The binder, an antibody Fv, covers a patch on a bacterial Nudix hydrolase domain-containing protein where one face of a helix lies among loops rich in charged side chains. All the structures and binding effects that follow come from computation rather than measurement.

Target sequence: MKEASLSIVEDVENGRYLMIRNHRGINKGCLNFPGGKKEPGEDMRACVIRETFEETGITVKNPVEVGYIEFPTMDFYVHVFKSTEFSGKLTPRAEEVDVFWQDKNAVPYDRMRAADKDFLPLILSGRYVKRRYFYTSDFQVERIEDIDD

Starting design: VH: EVQLQESGPSLVKPSQTLSLTCSVTGDSITNNIWSWIRKFPGNKLEYMGYIFNEEYANYHPSLKSRISITRDTSKNQYYLQLNSVTTEDTATYYCASRSLRVWGAGTTVTVSS VL: DIVLTQSPATLSVTPGDSVSLSCRASQSIDGKLHWYQQKSHESPRLLIKYADELESGIPSRFSGSGSGTDFTLSINSVETEDFGMYFCQQSSDGPYTFGGGTKLEIK

The two are predicted to dock like this:
């Protein structure tokens, strides 16, 4: 099972989140937060910092893990991080995405994957979320499970 | 325009350490992630690893025990160090951006007694 | 590691011929497949990114196609400057990997 990161970058002063729009691949046309797969030899903190920089040009500082999401039918799991300290200019470095700042009060869940509209509002309200989502092949959520520890 | 140039020895003896320098011009080294690639005789390419920042470099698993990639932001350079070389490390070594859009000219290193 | 298998290993053609080079991935790579040309005594040059995007400054006789595991580089009407090595490379998973190359040579 592959590990991936999801990076929630909040510009607190201006009330906005860093987001991407995918141009390619299985996520084409979807809006998302930055993120990507862990590489051999990385820990998840390094992964989220690297992926955020590669996709957006933004260097996050002190990312805090705020959620853990499993996708069993997609054979991967996601560590969700949040950062409120960052530097750099918004500079798309990966040509498969556009980057933009999104008003935090208008997150466009209808243009994101189905599971995101369940776990992201919880995480953004301050809750640590540990859940499992069973996607169908067309990315609809068939079942949700809380992950007990 | 970003340009990369490798420098270092062309001949290294077995068991020694291979040390190469990549000089970057046209951009600050802190504005990208930088990599080393090598091409063996027979045209096989290997992505050796990259440097993200002073806290992180990432390496091909087969090289992890003997490779080090570092950078010096004041000189706008980054470096490859490969310990305990054998004749199997004979290759042309390239520096490149992590996306592999920008490449150096390459430097051929022969490992021979 | 994701293995990329290029075929054929060598392709002998006459200038003016049109050719296709194959790259097959050991698992789906979500279109994150890139093509490079390397001429003798030169560094690799990016031709095609993300399976089908022509890099700026590359002649339009080059094109790419494919998705999932099967990818093709096409050269319409080969010119004498096109002879050399062609490599595919995936950026879907670390470590990034290259195909074994296809040598395009004059017949």
């Amino acid at each position: 099972m592959k590990e991936a990161s999801l990076s929630i970058v909040e510009d607190v002063e201006n009330g906005r989140y860093l987001m991407i729009r995918n141009h390619r691949g299985i996520n084409k046309g979807c809006l998302n937060f930055p993120g990507g797969k862990k590489e051999p030899g990385e820990d998840m903190r390094a992964c989220v910092i690297r992926e955020t920089f590669e996709e957006t040009g933004i260097t996050v500082k002190n990312p805090v893990e705020v959620g853990y999401i499993e996708f069993p039918t997609m054979d991967f799991y996601v560590h969700v991080f949040k950062s409120t300290e960052f530097s750099g200019k918004l500079t798309p470095r990966a040509e498969e995405v556009d980057v933009f700042w999104q008003d935090k009060n208008a997150v466009p869940y209808d243009r994101m994957r189905a599971a995101d509209k369940d776990f992201l509002p919880l995480i953004l309200s301050g809750r640590y979320v540990k859940r499992r989502y069973f996607y169908t092949s067309d990315f609809q959520v068939e079942r949700i499970e809380d992950i007990d520890d | 325009e970003v340009q990369l140039q490798e420098s270092g020895p062309s001949l290294v003896k077995p068991s020694q350490t291979l040390s190469l320098t990549c000089s970057v011009t046209g951009d600050s080294i802190t504005n990208n992630i930088w990599s080393w690639i090598r091409k063996f005789p027979g045209n096989k390419l290997e992505y050796m690893g990259y440097i993200f920042n002073e806290e992180y470099a990432n390496y091909h698993p087969s090289l992890k025990s003997r490779i080090s990639i570092t950078r010096d932001t004041s000189k706008n350079q980054y470096y490859l160090q490969l310990n305990s070389v054998t004749t199997e490390d004979t290759a042309t070594y390239y520096c490149a951006s992590r996306s592999l859009r920008v490449w150096g000219a390459g430097t051929t290193v022969t490992v021979s007694s | 590691d994701i293995v990329l298998t290029q075929s054929p290993a060598t392709l002998s053609v006459t200038p003016g011929d049109s050719v296709s080079l194959s790259c097959r991935a050991s698992q789906s790579i979500d279109g994150k497949l890139h093509w490079y040309q390397q001429k003798s005594h030169e560094s690799p040059r990016l031709l095609i990114k993300y399976a089908d995007e022509l890099e700026s400054g590359i002649p339009s006789r080059f094109s790419g196609s494919g998705s999932g595991t099967d990818f093709t580089l096409s050269i319409n009407s080969v010119e004498t400057e096109d002879f050399g090595m062609y490599f595919c490379q995936q950026s879907s998973d670390g470590p990034y990997t290259f195909g074994g190359g296809t040598k395009l040579e004059i017949k």

Heavy-chain residues carry the prefix H:, light-chain residues L:, and target residues no prefix; numbering is sequential along each chain, without an antibody scheme. At the start, the heavy chain lies against the helix at A46, I49, R50, F53 and E54, while the light chain reaches K2, R24, K37, E95 and E96. Each trial is compared with the best design so far, called the reference.

Q: Would you keep the L:G94A variant or drop it?

A: Drop it; predicted binding suffers badly. L:G94, in CDR-L3, only grazes E39 and P40, yet with alanine there the model cannot place the binder reliably. The glycine may allow a backbone shape or a close approach that even a methyl group disturbs.

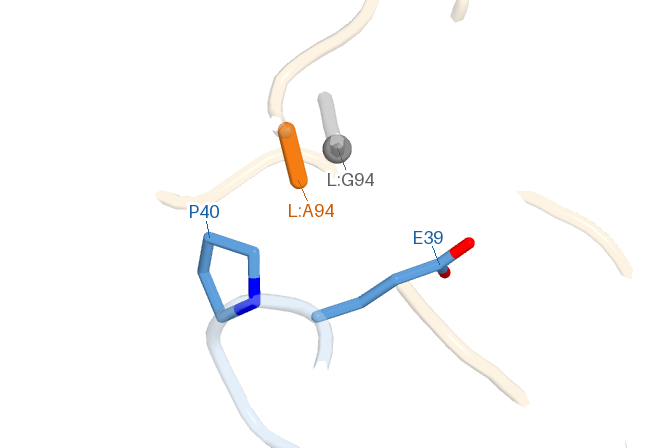
L:G94A near E39 and P40, overlaid on the reference's pose, with the old side chain gray, the new one orange and target residues blue. Each close-up shows one of several predicted models, with close polar atoms joined by dashes; the discussion ignores those that don't recur across predictions.

Q: How does the variant with H:R101I and L:D93E bind compared with the reference?

A: It is predicted to bind about as well, so the reference stays. H:R101, in CDR-H3, forms a salt bridge with E95, whereas isoleucine finds no lasting contact. In CDR-L3, L:D93 pairs with K2 and K37; the longer glutamate pairs with K2 and rests against it, but loses K37. The lost bridges may be dispensable, or the changes may offset each other.

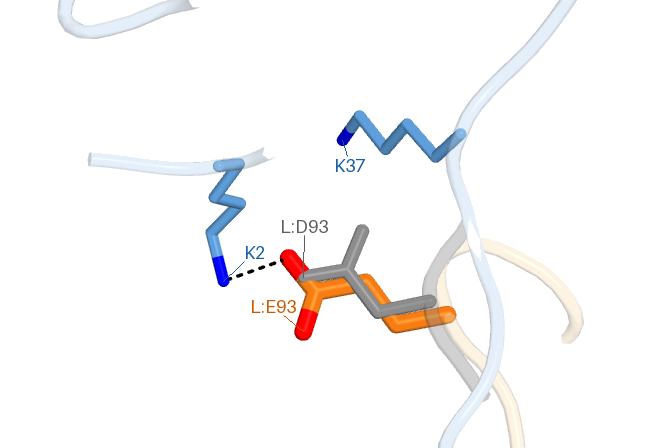
L:D93E with the target's K2 and K37.

Q: Is it true that H:Y56W with L:D93Y would leave binding unaffected?

A: No, predicted binding drops sharply, and no dependable pose emerges. H:Y56, in CDR-H2, rests on the small A46, where tryptophan may be too bulky. Tyrosine at L:93 removes the negative charge that serves K2 and K37. Either mutation could be responsible.

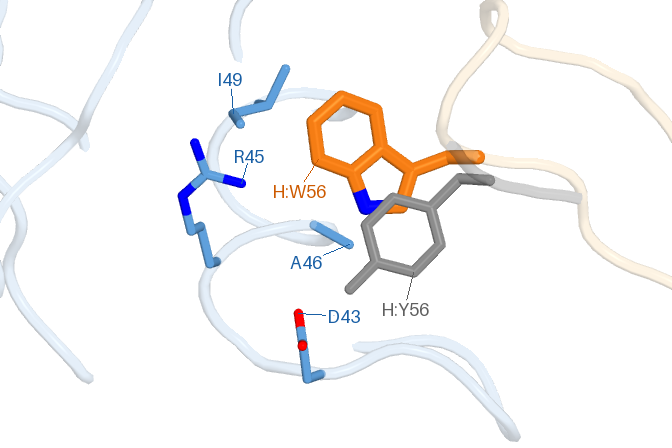
H:Y56W with D43, R45, A46 and I49.

Q: Should we keep L:G31D or drop it?

A: Drop it; computed binding is far weaker. L:G31, in CDR-L1, has no persistent contact with the target, and the aspartate variant has no trustworthy pose. The contacts do not explain this loss.

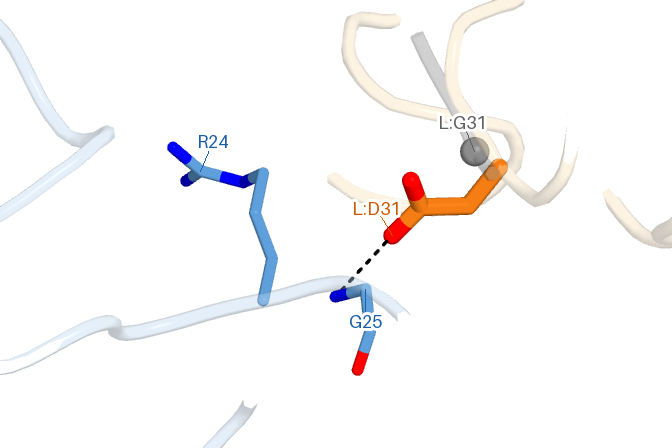
L:G31D near R24 and G25.

Q: How do L:K32R and L:D52N together compare with the reference?

A: The variant is predicted to bind much more weakly, and its placement is uncertain. L:K32, in CDR-L1, just brushes E96; arginine retains the charge but has a broader tip. Asparagine at L:52, in CDR-L2, removes the charge that pairs with R24. Crowding or the lost pairing could account for the result.

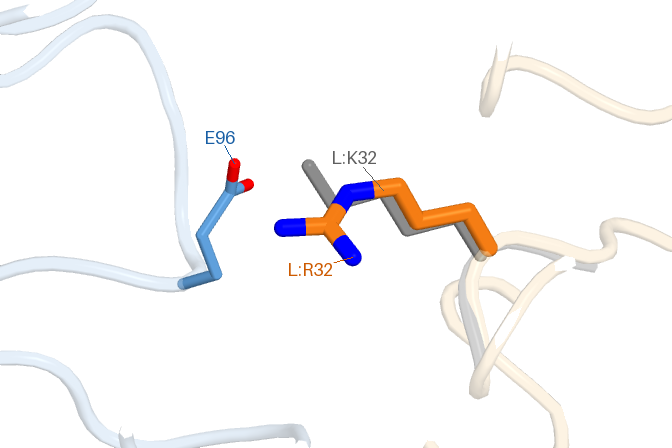
L:K32R near E96, overlaid on the reference's pose.

Q: Would binding be unaffected by H:I33R with L:D93Q?

A: No, it is expected to fall steeply, with no reliable pose. H:I33, in CDR-H1, lies against the target's F53 and E54, and arginine would bring a long, charged side chain into that contact, near R50. Glutamine meanwhile neutralizes L:93. Both are plausible causes, and this trial cannot separate them.

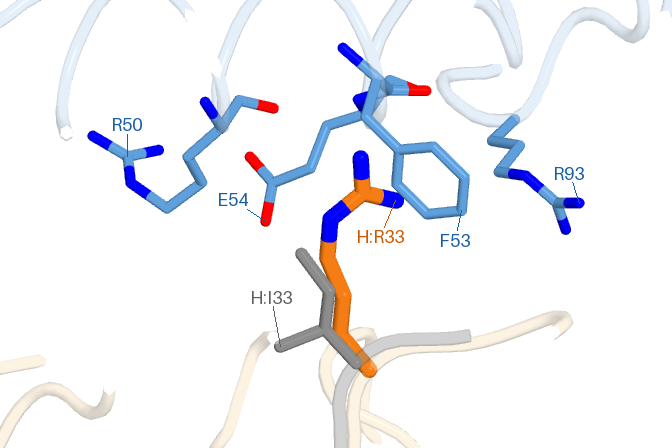
H:I33R with R50, F53, E54 and R93, overlaid on the reference's pose.

Q: Would you keep or drop H:F52L?

A: Either way; predicted binding hardly shifts, and the mutation is not carried forward. H:F52, in CDR-H2, covers I49, R50 and F53 on the helix. Leucine holds I49 and R50 but loses F53, while H:N58 gains a hydrogen bond to E39. In this design, a smaller hydrophobic side chain seems sufficient.

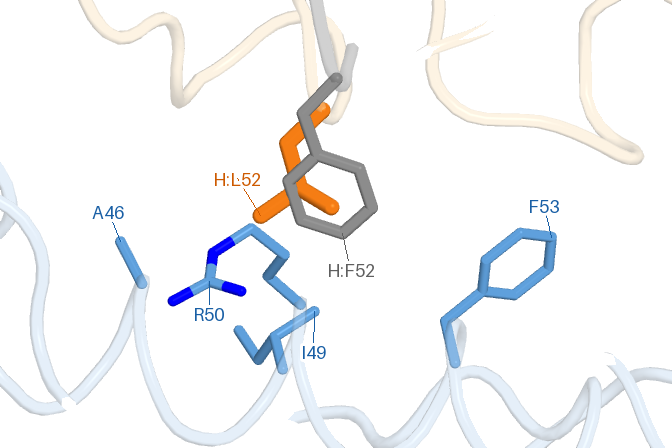
H:F52L with A46, I49, R50 and F53.

Q: How does the L:Y50N variant bind relative to the reference?

A: Far more weakly, by prediction. L:Y50, in CDR-L2, lies against R24 and E96 and hydrogen-bonds to E96. With asparagine, the model finds no convincing pose. A short polar side chain probably cannot supply the surface or reach of the tyrosine.

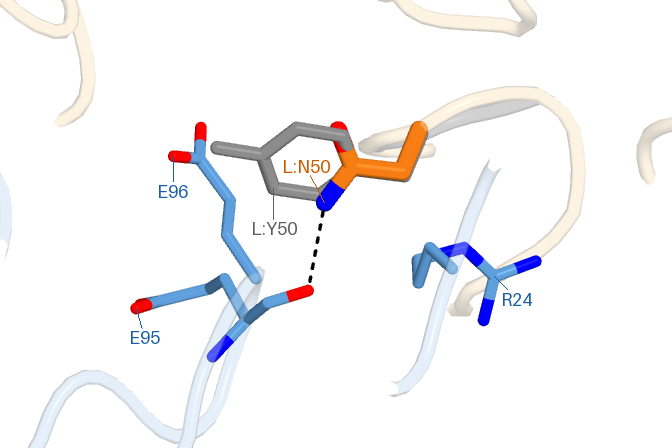
L:Y50N with R24, E95 and E96.

Q: Is it true that H:E54P with L:G31D would leave binding as it is?

A: No, predicted binding rises greatly, and this variant becomes the reference. H:E54, in CDR-H2, has no stable contact, but proline there meets the hydrophobic I49 and may also stiffen the loop. L:D31 forms a salt bridge with R24, which the glycine cannot, while L:D52 loses its own bridge to that arginine. L:S92 gains a hydrogen bond to K37; H:N31 lets go of R93, and H:R98 no longer presses against the target's E54.

Since L:G31D alone fares so poorly, the proline makes the difference between those two variants. Proline is not tested alone, so the aspartate's contribution remains open.

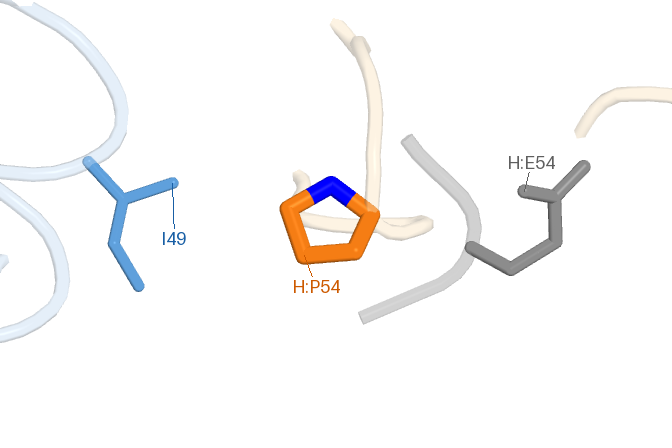
H:E54P beside I49, with the earlier binder overlaid on the variant's pose.

Q: Would you keep H:I33L with H:F52L, or drop them?

A: Drop them; modelled binding suffers. Leucine at H:33 retains F53 and E54 and adds R50, and leucine at H:52 touches the same helix residues as phenylalanine. H:P61 loses contact with P40. These contacts explain little, though the leucines may fit the helix less snugly.

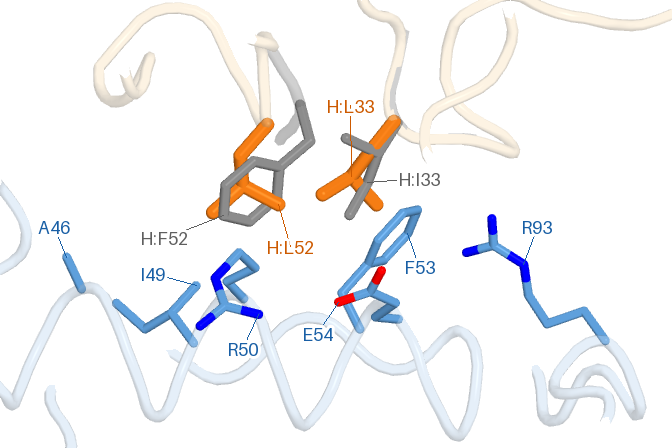
H:F52L and H:I33L with A46, I49, R50, F53, E54 and R93.

Q: How does H:F52L alone compare with the present reference?

A: It is predicted to bind much more weakly. Leucine again keeps I49 and R50 and loses F53. Farther away, H:P61 leaves P40, L:D30 loses its hydrogen bond to the I26 backbone, and L:E55 moves away from the like-charged E95.

The same mutation is neutral in the starting design, so the lost F53 contact cannot be the whole explanation. The pose adopted with H:P54 and L:D31 may depend more on the aromatic ring. The milder loss in the preceding trial suggests that H:I33L partly compensates.

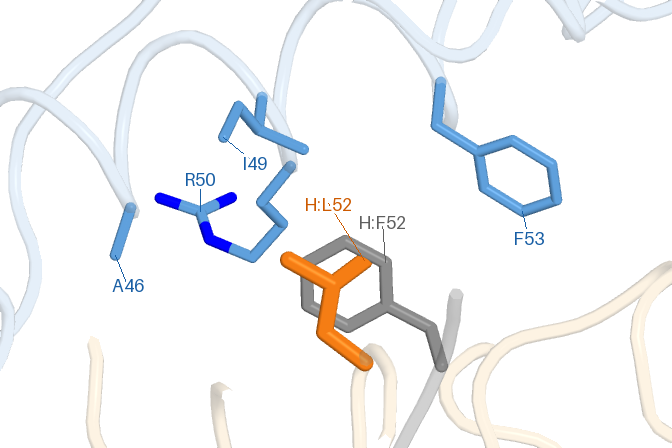
H:F52L with A46, I49, R50 and F53.

Q: Would H:N58K with L:G94N leave binding unchanged?

A: No, computed binding falls a long way, and the pose becomes unreliable. H:N58, in CDR-H2, hydrogen-bonds to the P40 backbone, and L:G94 skims E39 and P40. Both mutations put larger side chains beside the same target loop. The earlier alanine result makes the glycine's loss a suspect, but lysine may contribute.

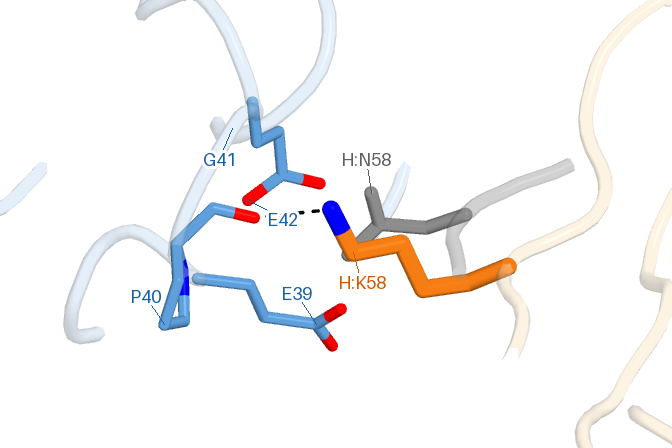
H:N58K with E39, P40, G41 and E42.

Q: Do we keep or drop the variant with H:N32Q and L:S92H?

A: Drop it; predicted binding is weaker. In CDR-H1, H:N32 lightly touches F53 and R93, and glutamine brushes only F53. In CDR-L3, histidine preserves the hydrogen bond that L:S92 makes to K37. The contacts change too little to show a cause.

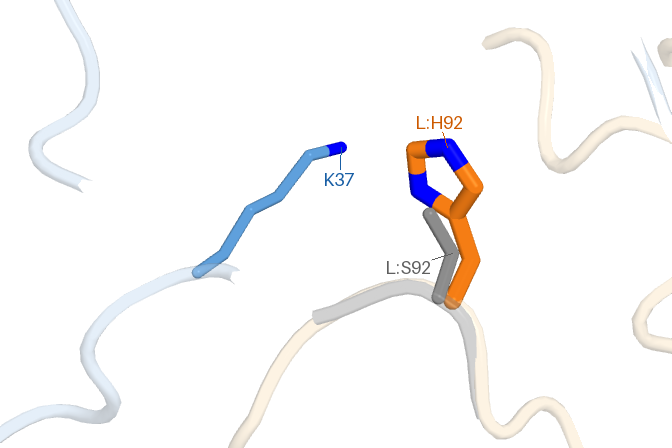
L:S92H with K37.

Q: How does H:N32Q by itself bind compared with the reference?

A: It is predicted to bind more tightly, and it becomes the reference. Glutamine still only grazes F53, but H:Y56 gives up its contact with E42, gains a hydrogen bond to R45 and settles against I49. The benefit therefore seems indirect, perhaps a reseating of the heavy-chain loops on the helix. This also implicates L:S92H in the preceding loss: histidine may be too bulky beside K37, even with the hydrogen bond intact.

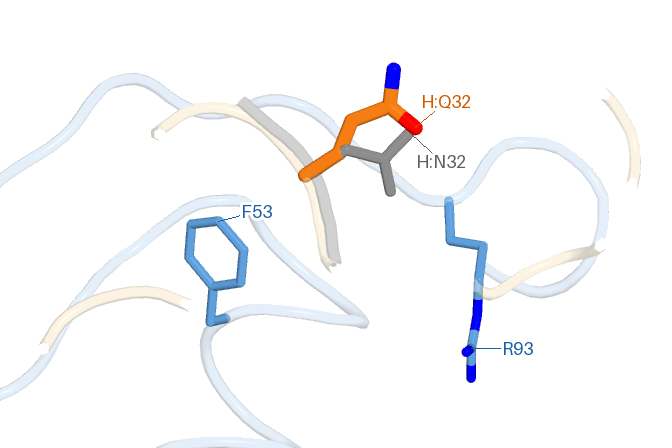
H:N32Q with F53 and R93.

Q: Is it true that H:F52W with L:Q27W would make no difference to binding?

A: No, a large drop is predicted. Tryptophan at H:52 still covers I49, R50 and F53, but H:Y56 loses I49, as though the larger ring displaces it. In CDR-L1, L:Q27 skims K2, and tryptophan there only skims K2 and D75. L:D30 gains contact with G25 and I26, and L:D31 hydrogen-bonds to the G25 backbone, yet these additions evidently do not compensate.

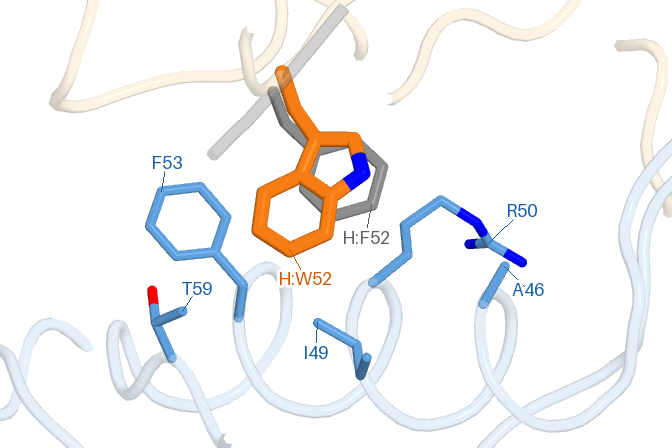
H:F52W with A46, I49, R50, F53 and T59.

Q: Would you keep H:F52W paired with L:Y50F, or drop it?

A: Drop it; expected binding is far poorer. Phenylalanine at L:50 stays against R24, E95 and E96, but lacks the hydroxyl that bonds to E96. Tryptophan keeps the helix contacts of H:52, while H:Y56 again loses I49 and CDR-L1 makes the same gains at G25 and I26. The repeated pattern casts suspicion on H:F52W, although it is never tested alone.

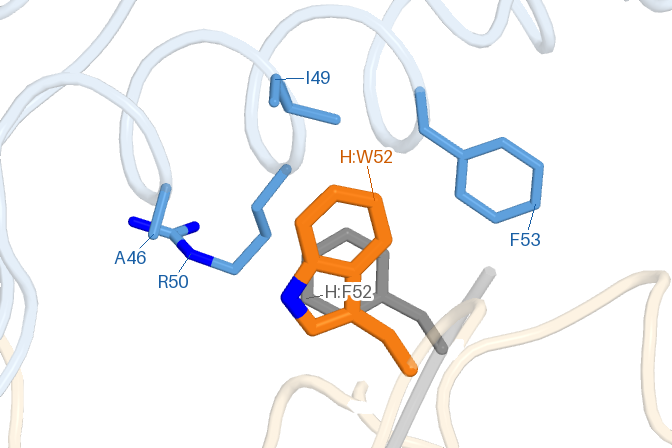
H:F52W with A46, I49, R50 and F53.

Q: How does the variant with H:Y50F and L:Y50I compare with the reference?

A: It is predicted to bind more weakly. H:Y50, in CDR-H2, hydrogen-bonds to E39, E42 and R50; phenylalanine still lies against E39 and R50 but loses those bonds. Isoleucine at L:50 keeps contact with R24 and E96 and bonds to R24 through the backbone, but gives up the E95 contact and the E96 hydrogen bond.

Nearby, L:D52 regains its bridge to R24, L:E53 presses against R24, and L:D31 bonds to the G25 backbone, while H:Y56 loses its bond to R45. The missing tyrosine hydroxyls plausibly outweigh the gains, though their separate costs are unknown.

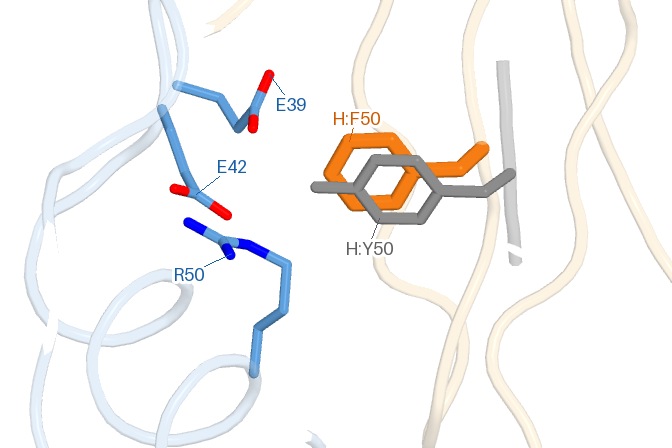
H:Y50F with E39, E42 and R50.

The best design overall carries H:N32Q, H:E54P and L:G31D. It is predicted to bind far better than the start, with a confidently modelled interface.

Final design: VH: EVQLQESGPSLVKPSQTLSLTCSVTGDSITNQIWSWIRKFPGNKLEYMGYIFNPEYANYHPSLKSRISITRDTSKNQYYLQLNSVTTEDTATYYCASRSLRVWGAGTTVTVSS VL: DIVLTQSPATLSVTPGDSVSLSCRASQSIDDKLHWYQQKSHESPRLLIKYADELESGIPSRFSGSGSGTDFTLSINSVETEDFGMYFCQQSSDGPYTFGGGTKLEIK

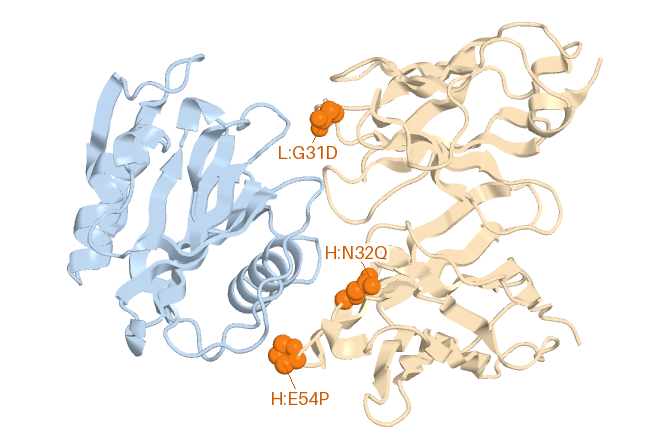
The whole final complex, with the target pale blue, the binder pale orange and the side chains that differ from the start as orange spheres.

What does this target want from a binder? On the helix, the predictions favor closely fitted hydrophobic side chains: isoleucine at H:33 against F53 and E54, phenylalanine at H:52 across I49, R50 and F53, and tyrosine at H:56 against A46 and I49, bonding to R45. Glutamine at H:32 and proline at H:54, the latter tested only with L:D31, appear to help seat these loops.

Around the helix, they favor tyrosines that both make close contact and hydrogen-bond, with H:Y50 at E39, E42 and R50, and L:Y50 at R24, E95 and E96. H:N58 bonds to E39 and the P40 backbone, and L:P95 rests on P40. Opposite charges complete the modelled interface: L:D31 and L:E53 face R24, L:D93 faces K2 and K37, and H:R98 faces E39 and E54. The bridge from H:R101 to E95 seems less essential.

The predictions argue against replacing L:G94, putting histidine at L:92 or shrinking L:Y50 to asparagine. Less certainly, since these changes come in pairs, they disfavor tryptophan at H:52 or H:56, arginine at H:33, and loss of the charge at L:93 or of the tyrosine hydroxyls. They also favor judging each mutation in its context, because L:G31D and H:F52L fare very differently depending on what accompanies them.